Antibody side-chain swaps against a Clostridium DUF3888 protein

The target is a DUF3888 domain-containing protein from Clostridium: MMLLRPTIQQGVDDYYKRYFTETPGVGSGPVEILDIRKDSNGGYDITVNVLPYYGPHNSVGKDQMLLYVTENSTEIKSFQHLESYEIYGSYQDYIIQWPPS

The starting antibody Fv, numbered sequentially along each chain: VH: EVQLVESGGSVVQPGRALRLSCAASGITISSQDMYWVRQAPGKGLEWLGVIYRNDDSTYYADSVKGRFTISRDNSKNTLYLQMNSLRIEDTAVYYCAKRRVRRPGQPHWSDVWGQGTTVTVSS VL: QSVLTQPRSVSGSPGQSVTISCTGTSSDVGYSKRFSWYQQHPGKAPKFMIYDVSPSSSGVPDRFSGSKSGNTASLIISGLQAEDEADYYCSSYTSDDELVFGGGTQLTVL

Structures and outcomes here are computed, not measured, with binding changes reflecting the interface score a structure prediction model gives each variant.

What do heavy Y52K, heavy R100K and light S32E do to the starting design? Result: the trial is expected to reduce affinity. Heavy Tyr52 rests against target His57 and Tyr88, heavy Arg100 forms a salt bridge with target Glu86, and light Ser32 grazes target Gln92. The variant has no reliable pose. Lysine keeps arginine's charge but cannot supply tyrosine's flat ring, which may matter here.

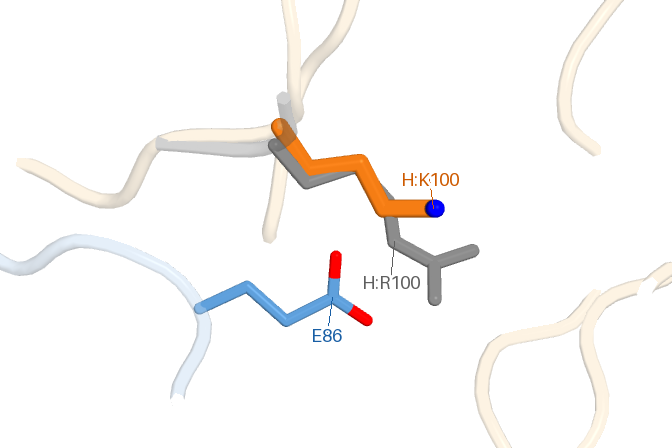
Heavy R100K beside target Glu86, with the old side chain gray, the new one orange and target residues blue. Each close-up shows one of several predicted models, with close polar atoms joined by dashes; some don't hold up in repeat predictions, and the text doesn't count them.

How does the starting design respond to light Y93K and T94Y? Result: the predicted effect is strongly negative. In CDR-L3, Tyr93 hydrogen-bonds to target Glu86 and lies against target Tyr88, while Thr94 only brushes target Gly89. The variant cannot be placed with confidence, suggesting that a positive charge near the glutamate may be a poor substitute for the ring.

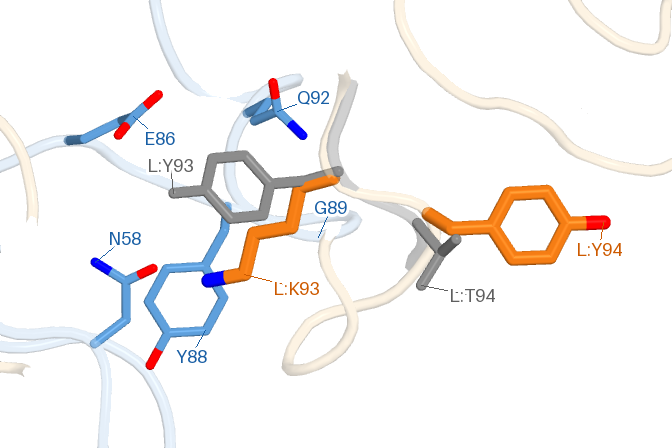
Light Y93K and T94Y overlaid on the earlier pose, near target Glu86, Tyr88 and Gly89.

What about heavy R53E with V101T? Result: the pair is far inferior by the score, so the starting design stays. Both original residues touch target Tyr85, and heavy Val101 also meets target Glu83. The new pose is uncertain, but reversing a charge and making a small hydrophobic group polar could both disturb the packing around that tyrosine.

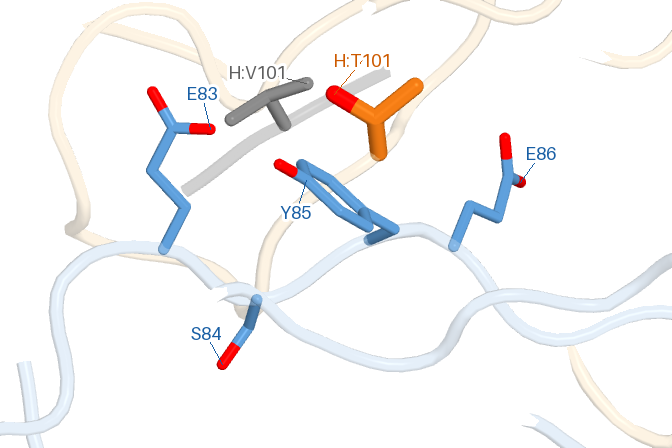
Heavy V101T overlaid on the earlier pose, beside target Glu83 and Tyr85.

What happens with heavy Q32Y and light K33Y? Result: they are expected to enhance affinity, and both carry forward in the best design so far. Heavy Gln32 has no lasting contact, whereas Tyr32 hydrogen-bonds to target Glu83 and leans on target Tyr85. Light Lys33 only skims target Asp93, whereas Tyr33 covers target Gly89, Ser90 and Gln92 and bonds to the Ser90 backbone. Neighboring light Ser32 and Arg34 gain hydrogen bonds too. Each tyrosine offers both a broad surface and a hydroxyl, and either or both could explain the gain.

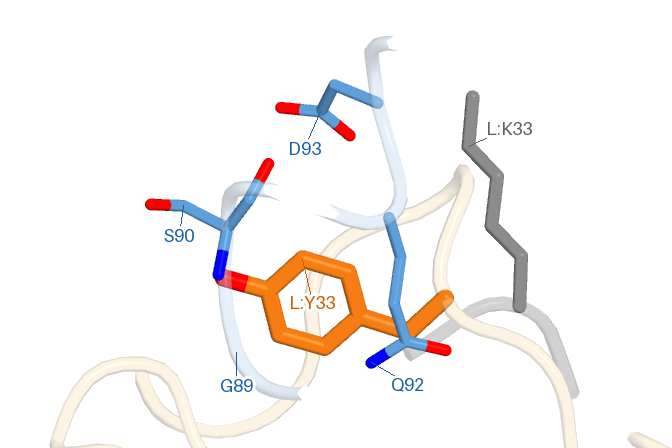
Light K33Y beside target Gly89, Ser90, Gln92 and Asp93.

How do heavy N54S and R100N compare with that design? Result: a large reduction in affinity is expected. Heavy Asn54 hydrogen-bonds to target Ser59, and heavy Arg100 holds target Glu86 through both backbone and side chain. No dependable pose emerges. Both replacements are shorter, and neutral asparagine cannot make the salt bridge.

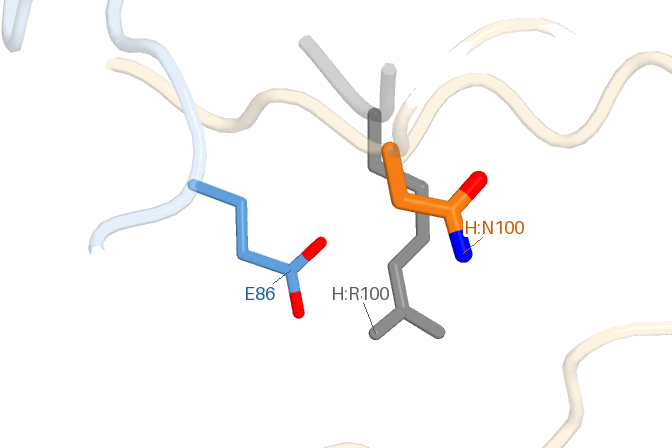
Heavy R100N overlaid on the earlier pose, next to target Glu86.

What follows from heavy D33I, R53N and P107T? Result: by the score, this variant is much inferior. Heavy Asp33 sits at the edge of target His57 and Tyr88, and heavy Pro107 hardly reaches target Ser101. Heavy Arg53 now touches target Leu51 and hydrogen-bonds to target Tyr85. Asparagine may be too short to do both, though without a trustworthy pose the other swaps remain suspects.

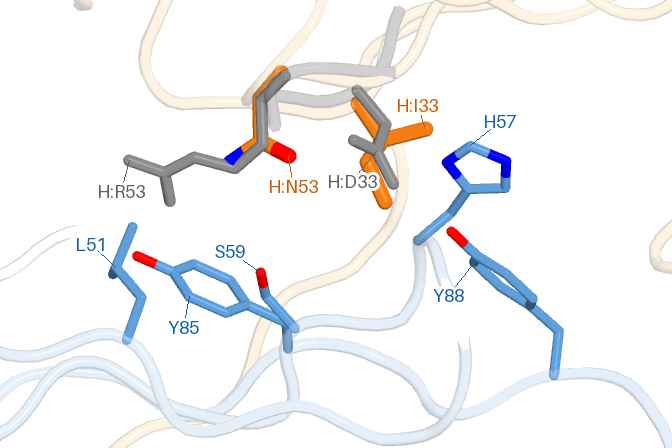
Heavy R53N and D33I overlaid on the earlier pose, near target Leu51, His57, Tyr85 and Tyr88.

What comes of heavy R102E with light Y51K and D97E? Result: the predicted effect is negative and large. Heavy Arg102 pairs its backbone with target Ser84 and bonds to the backbone of target Pro99. Light Tyr51, a framework residue, meets target Trp98, and light Asp97 contacts target Tyr88 and Gly89. The variant's placement is unresolved. Glutamate cannot donate arginine's side-chain hydrogen bonds, and lysine removes a ring from beside the tryptophan.

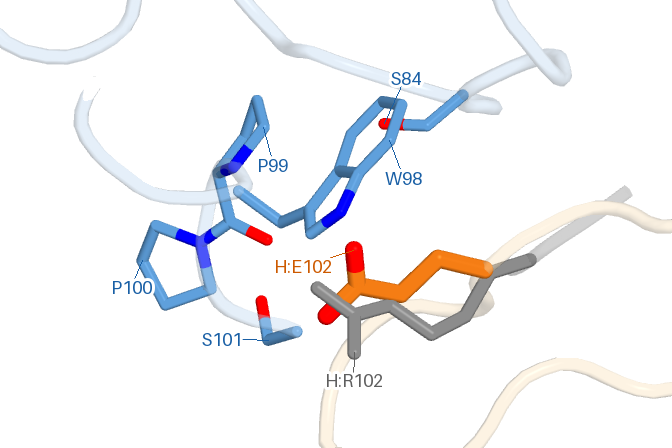
Heavy R102E near target Ser84, Trp98 and Pro99.

And heavy D55Y with R103E? Result: the swaps are expected to reduce affinity sharply. Heavy Asp55 makes only glancing contact with target His57, but heavy Arg103 forms a salt bridge with target Glu83. Setting one glutamate against another is a plausible cause, although there is no firm pose to confirm it.

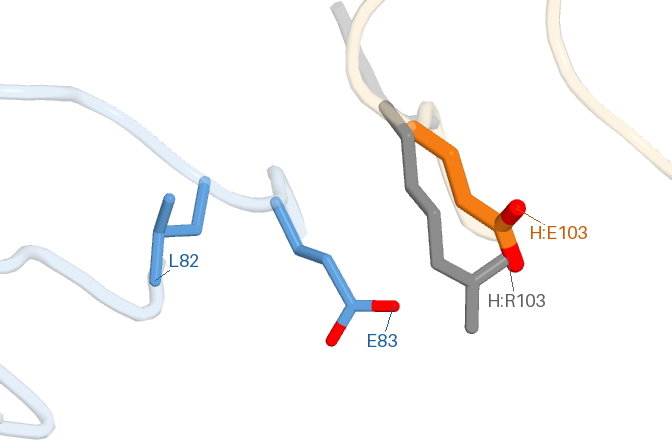
Heavy R103E beside target Leu82 and Glu83.

Where do heavy Y52F, heavy R102W and light S32N lead? Result: the variant is superior by the score and becomes the best design so far. Heavy Phe52 keeps the contacts with target His57 and Tyr88, so the hydroxyl looks dispensable. Heavy Trp102 retains the backbone pairing with target Ser84 and lies against target Pro99 in place of hydrogen-bonding to it, a familiar match of aromatic ring and proline. Light Asn32 trades serine's bond to target Asp93 for bonds to the backbone of target Gln92 and Ile95. Together the changes seem to outweigh a lost backbone bond between heavy Arg100 and target Glu86.

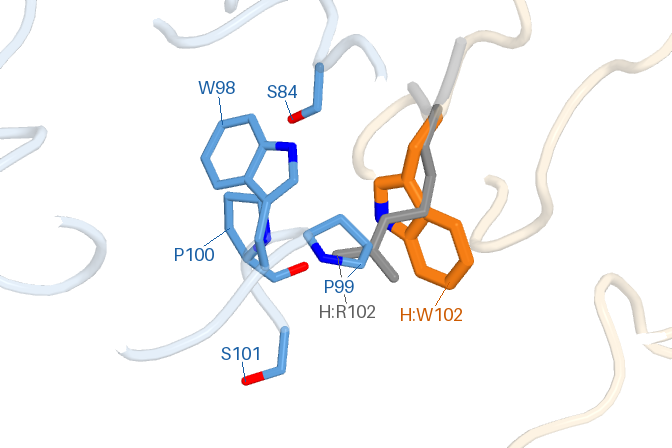
Heavy R102W near target Ser84, Pro99 and Pro100.

What do light G30N and Y33D do to this design? Result: its predicted affinity falls steeply. Light Gly30 is only on the fringe of target Asp93, while light Tyr33 covers target Gly89, Ser90 and Gln92. The model settles on no clear pose. Aspartate probably gives up that coverage while adding negative charge near target Asp93.

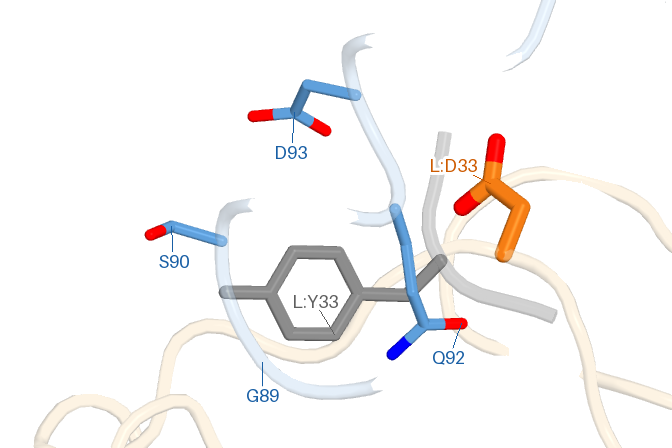
Light Y33D beside target Gly89, Ser90, Gln92 and Asp93.

How does heavy F52V fare with light G30E and Y93R? Result: the combination is far inferior by the score. It removes both heavy Phe52 and light Tyr93, two rings that touch target Tyr88, and places an acid near target Asp93. With the pose in doubt, any of these could be responsible.

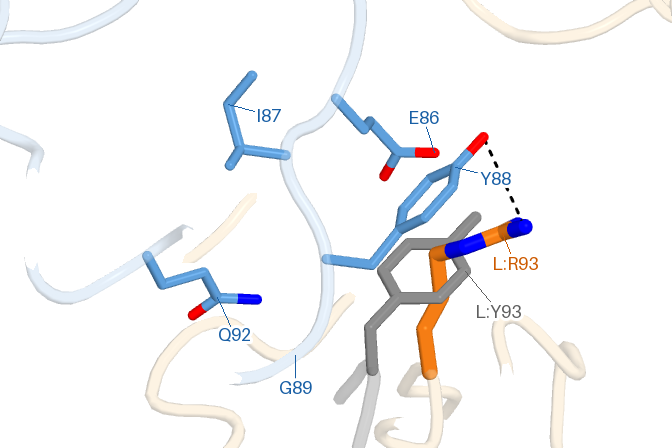
Light Y93R near target Glu86, Tyr88 and Gln92.

What is the effect of heavy F52L and light Y33R? Result: the predicted effect is negative. Heavy Leu52 still touches target His57 but loses target Tyr88. Light Arg33 gains a salt bridge with target Asp93 and still touches target Ser90, yet gives up the backbone bond there and the contacts with target Gly89 and Gln92. The added charge pair apparently does not make up for two missing rings.

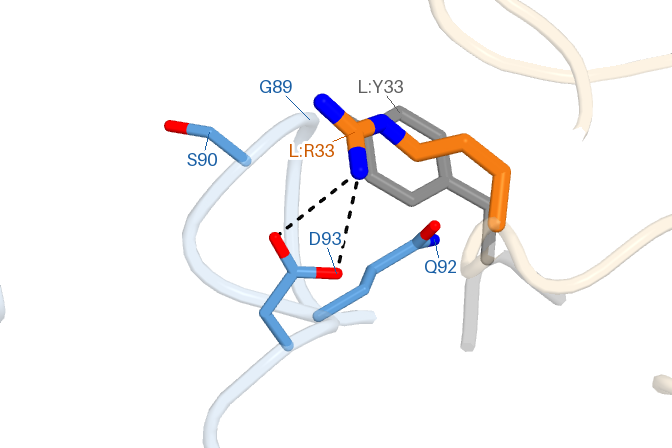
Light Y33R beside target Gly89, Ser90, Gln92 and Asp93.

What about heavy N54T with light Y51M and Y93V? Result: affinity is expected to drop substantially. Heavy Asn54 contacts target His57 and Ser59, and both light tyrosines press on target Glu86, with Tyr51 also reaching target Pro99 and Tyr93 reaching target Tyr88. No convincing pose results. Methionine and valine are hydrophobic, but may lack the shape to replace those rings.

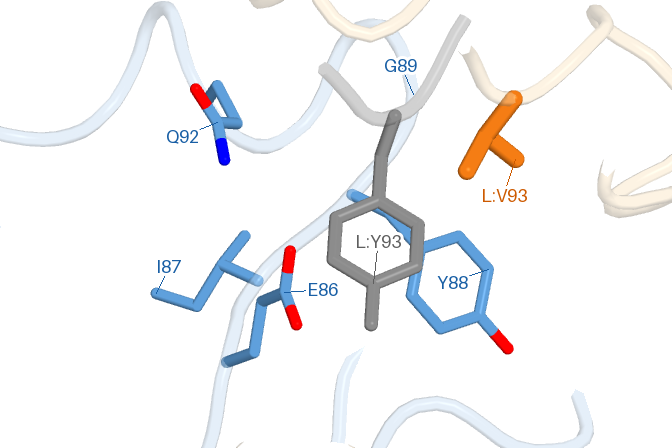
Light Y93V near target Glu86, Tyr88 and Gln92.

What happens with heavy R100Y and light D97F? Result: the score rates the pair as greatly inferior. Heavy Tyr100 still touches target Glu86, but the salt bridge is gone. Light Phe97 settles against target Tyr88 and Gly89, which aspartate only brushes in the best design so far, while light Asn32 loses its bonds to the target backbone. The new packing seems not to repay these polar losses.

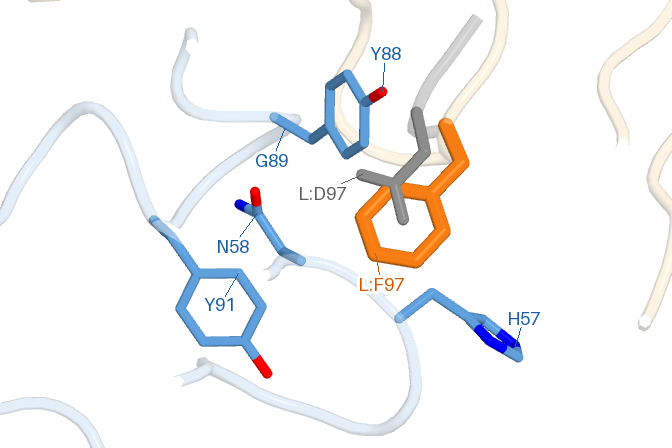
Light D97F near target His57, Tyr88 and Gly89.

How do heavy F52A, light G30Y and light Y33F perform? Result: they are expected to reduce affinity considerably. Heavy Ala52 no longer reaches target His57 or Tyr88, and light Tyr30 finds no stable partner. Light Phe33 keeps tyrosine's packing but, lacking the hydroxyl, loses the bond to target Ser90. Hydrogen bonds from light Asn32 and Tyr93 also disappear, so the cost may be spread over both chains.

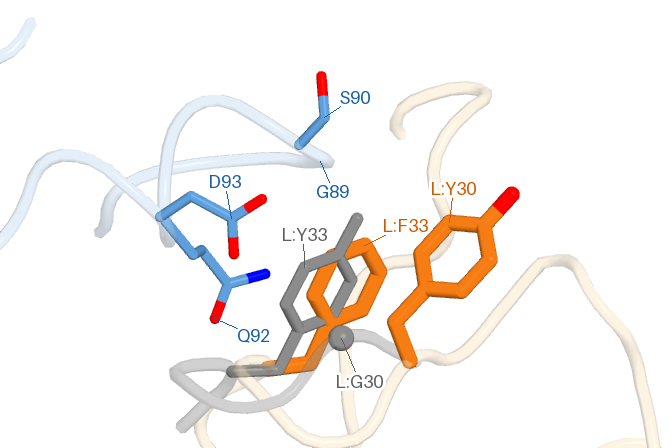
Light Y33F and G30Y near target Ser90, Gln92 and Asp93.

What do heavy H108T and light D97M bring? Result: the predicted effect is positive, and both join the best design so far. Heavy position 108 has no steady contact before or after, and light Met97 drops even aspartate's faint ones, so direct contacts do not explain the gain. Nearby, light Tyr93 and Ser95 gain backbone bonds with target Gly89, and heavy Trp109 adds contact with target Ser84. The swaps may help their loops sit better.

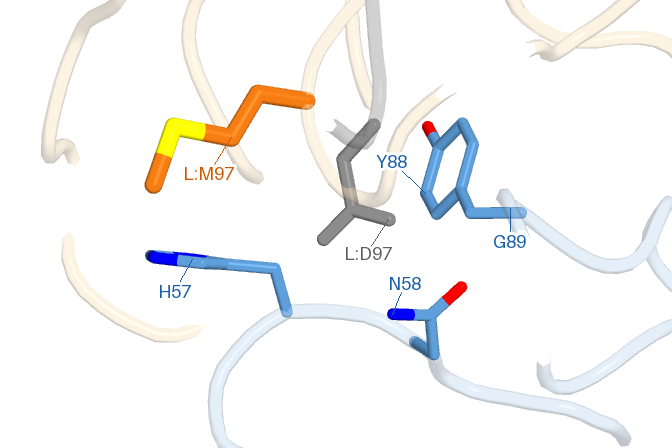
Light D97M near target His57, Asn58, Tyr88 and Gly89.

How does that design take heavy R53F and W102I? Result: a major loss of affinity is predicted. Heavy Phe53 touches target Leu51 and Tyr85 but cannot keep arginine's hydrogen bond to the latter. Heavy Ile102 preserves the backbone pairing with target Ser84, yet loses tryptophan's contacts with target Pro99 and Pro100. Hydrophobicity alone appears insufficient when reach and hydrogen bonding are sacrificed.

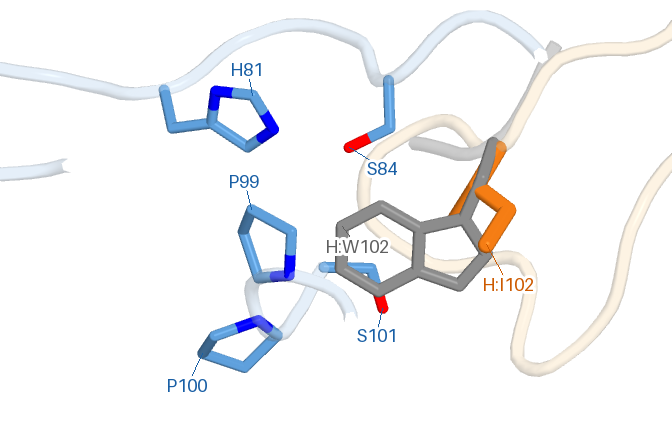
Heavy W102I near target Ser84, Pro99 and Pro100.

What do heavy W102R, heavy W109R and light Y33R do together? Result: the variant is far inferior by the score and has no credible pose. Heavy Trp109 spans target Ser84, Tyr85, Glu86, Trp98 and Pro99, while heavy Trp102 and light Tyr33 cover the prolines and the Ser90 region. Arginine at heavy 102 or light 33 allows a pose in earlier variants, so the loss of Trp109, or of all three rings at once, may be decisive.

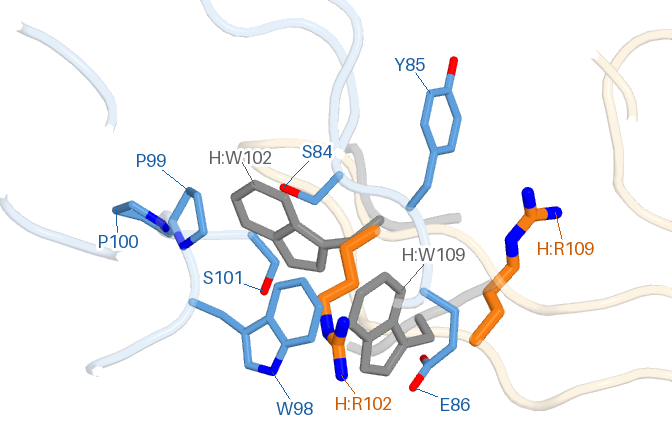
Heavy W102R and W109R near target Ser84, Glu86, Trp98 and Pro99.

The best design overall carries heavy Q32Y, Y52F, R102W and H108T with light S32N, K33Y and D97M. It is far superior to the start by the score, and its predicted interface is confident: VH: EVQLVESGGSVVQPGRALRLSCAASGITISSYDMYWVRQAPGKGLEWLGVIFRNDDSTYYADSVKGRFTISRDNSKNTLYLQMNSLRIEDTAVYYCAKRRVWRPGQPTWSDVWGQGTTVTVSS VL: QSVLTQPRSVSGSPGQSVTISCTGTSSDVGYNYRFSWYQQHPGKAPKFMIYDVSPSSSGVPDRFSGSKSGNTASLIISGLQAEDEADYYCSSYTSDMELVFGGGTQLTVL

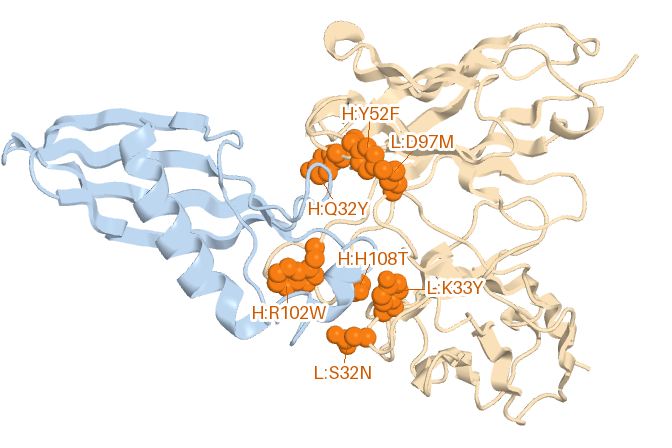
The final complex, with the target pale blue, the binder pale orange and side chains that differ from the start as orange spheres.

The predictions favor a binder that combines rings with well-placed arginines, though every trial mixes swaps and individual roles remain inferences. Heavy Arg100 and Arg103 pair with target Glu86 and Glu83, and heavy Arg53 bonds to target Tyr85. Aromatics at heavy 52 and light 93 meet target Tyr88, while heavy Trp102, heavy Trp109 and light Tyr51 cover the region of target Trp98 and Pro99. Tyrosines at heavy 32 and light 33 add both packing and hydrogen bonds, and light Asn32 bonds to the target backbone.

The predictions argue against shrinking those rings or exchanging them for charged groups, replacing the arginines at heavy 53, 100 and 103, and putting new acids beside target Glu83 or Asp93.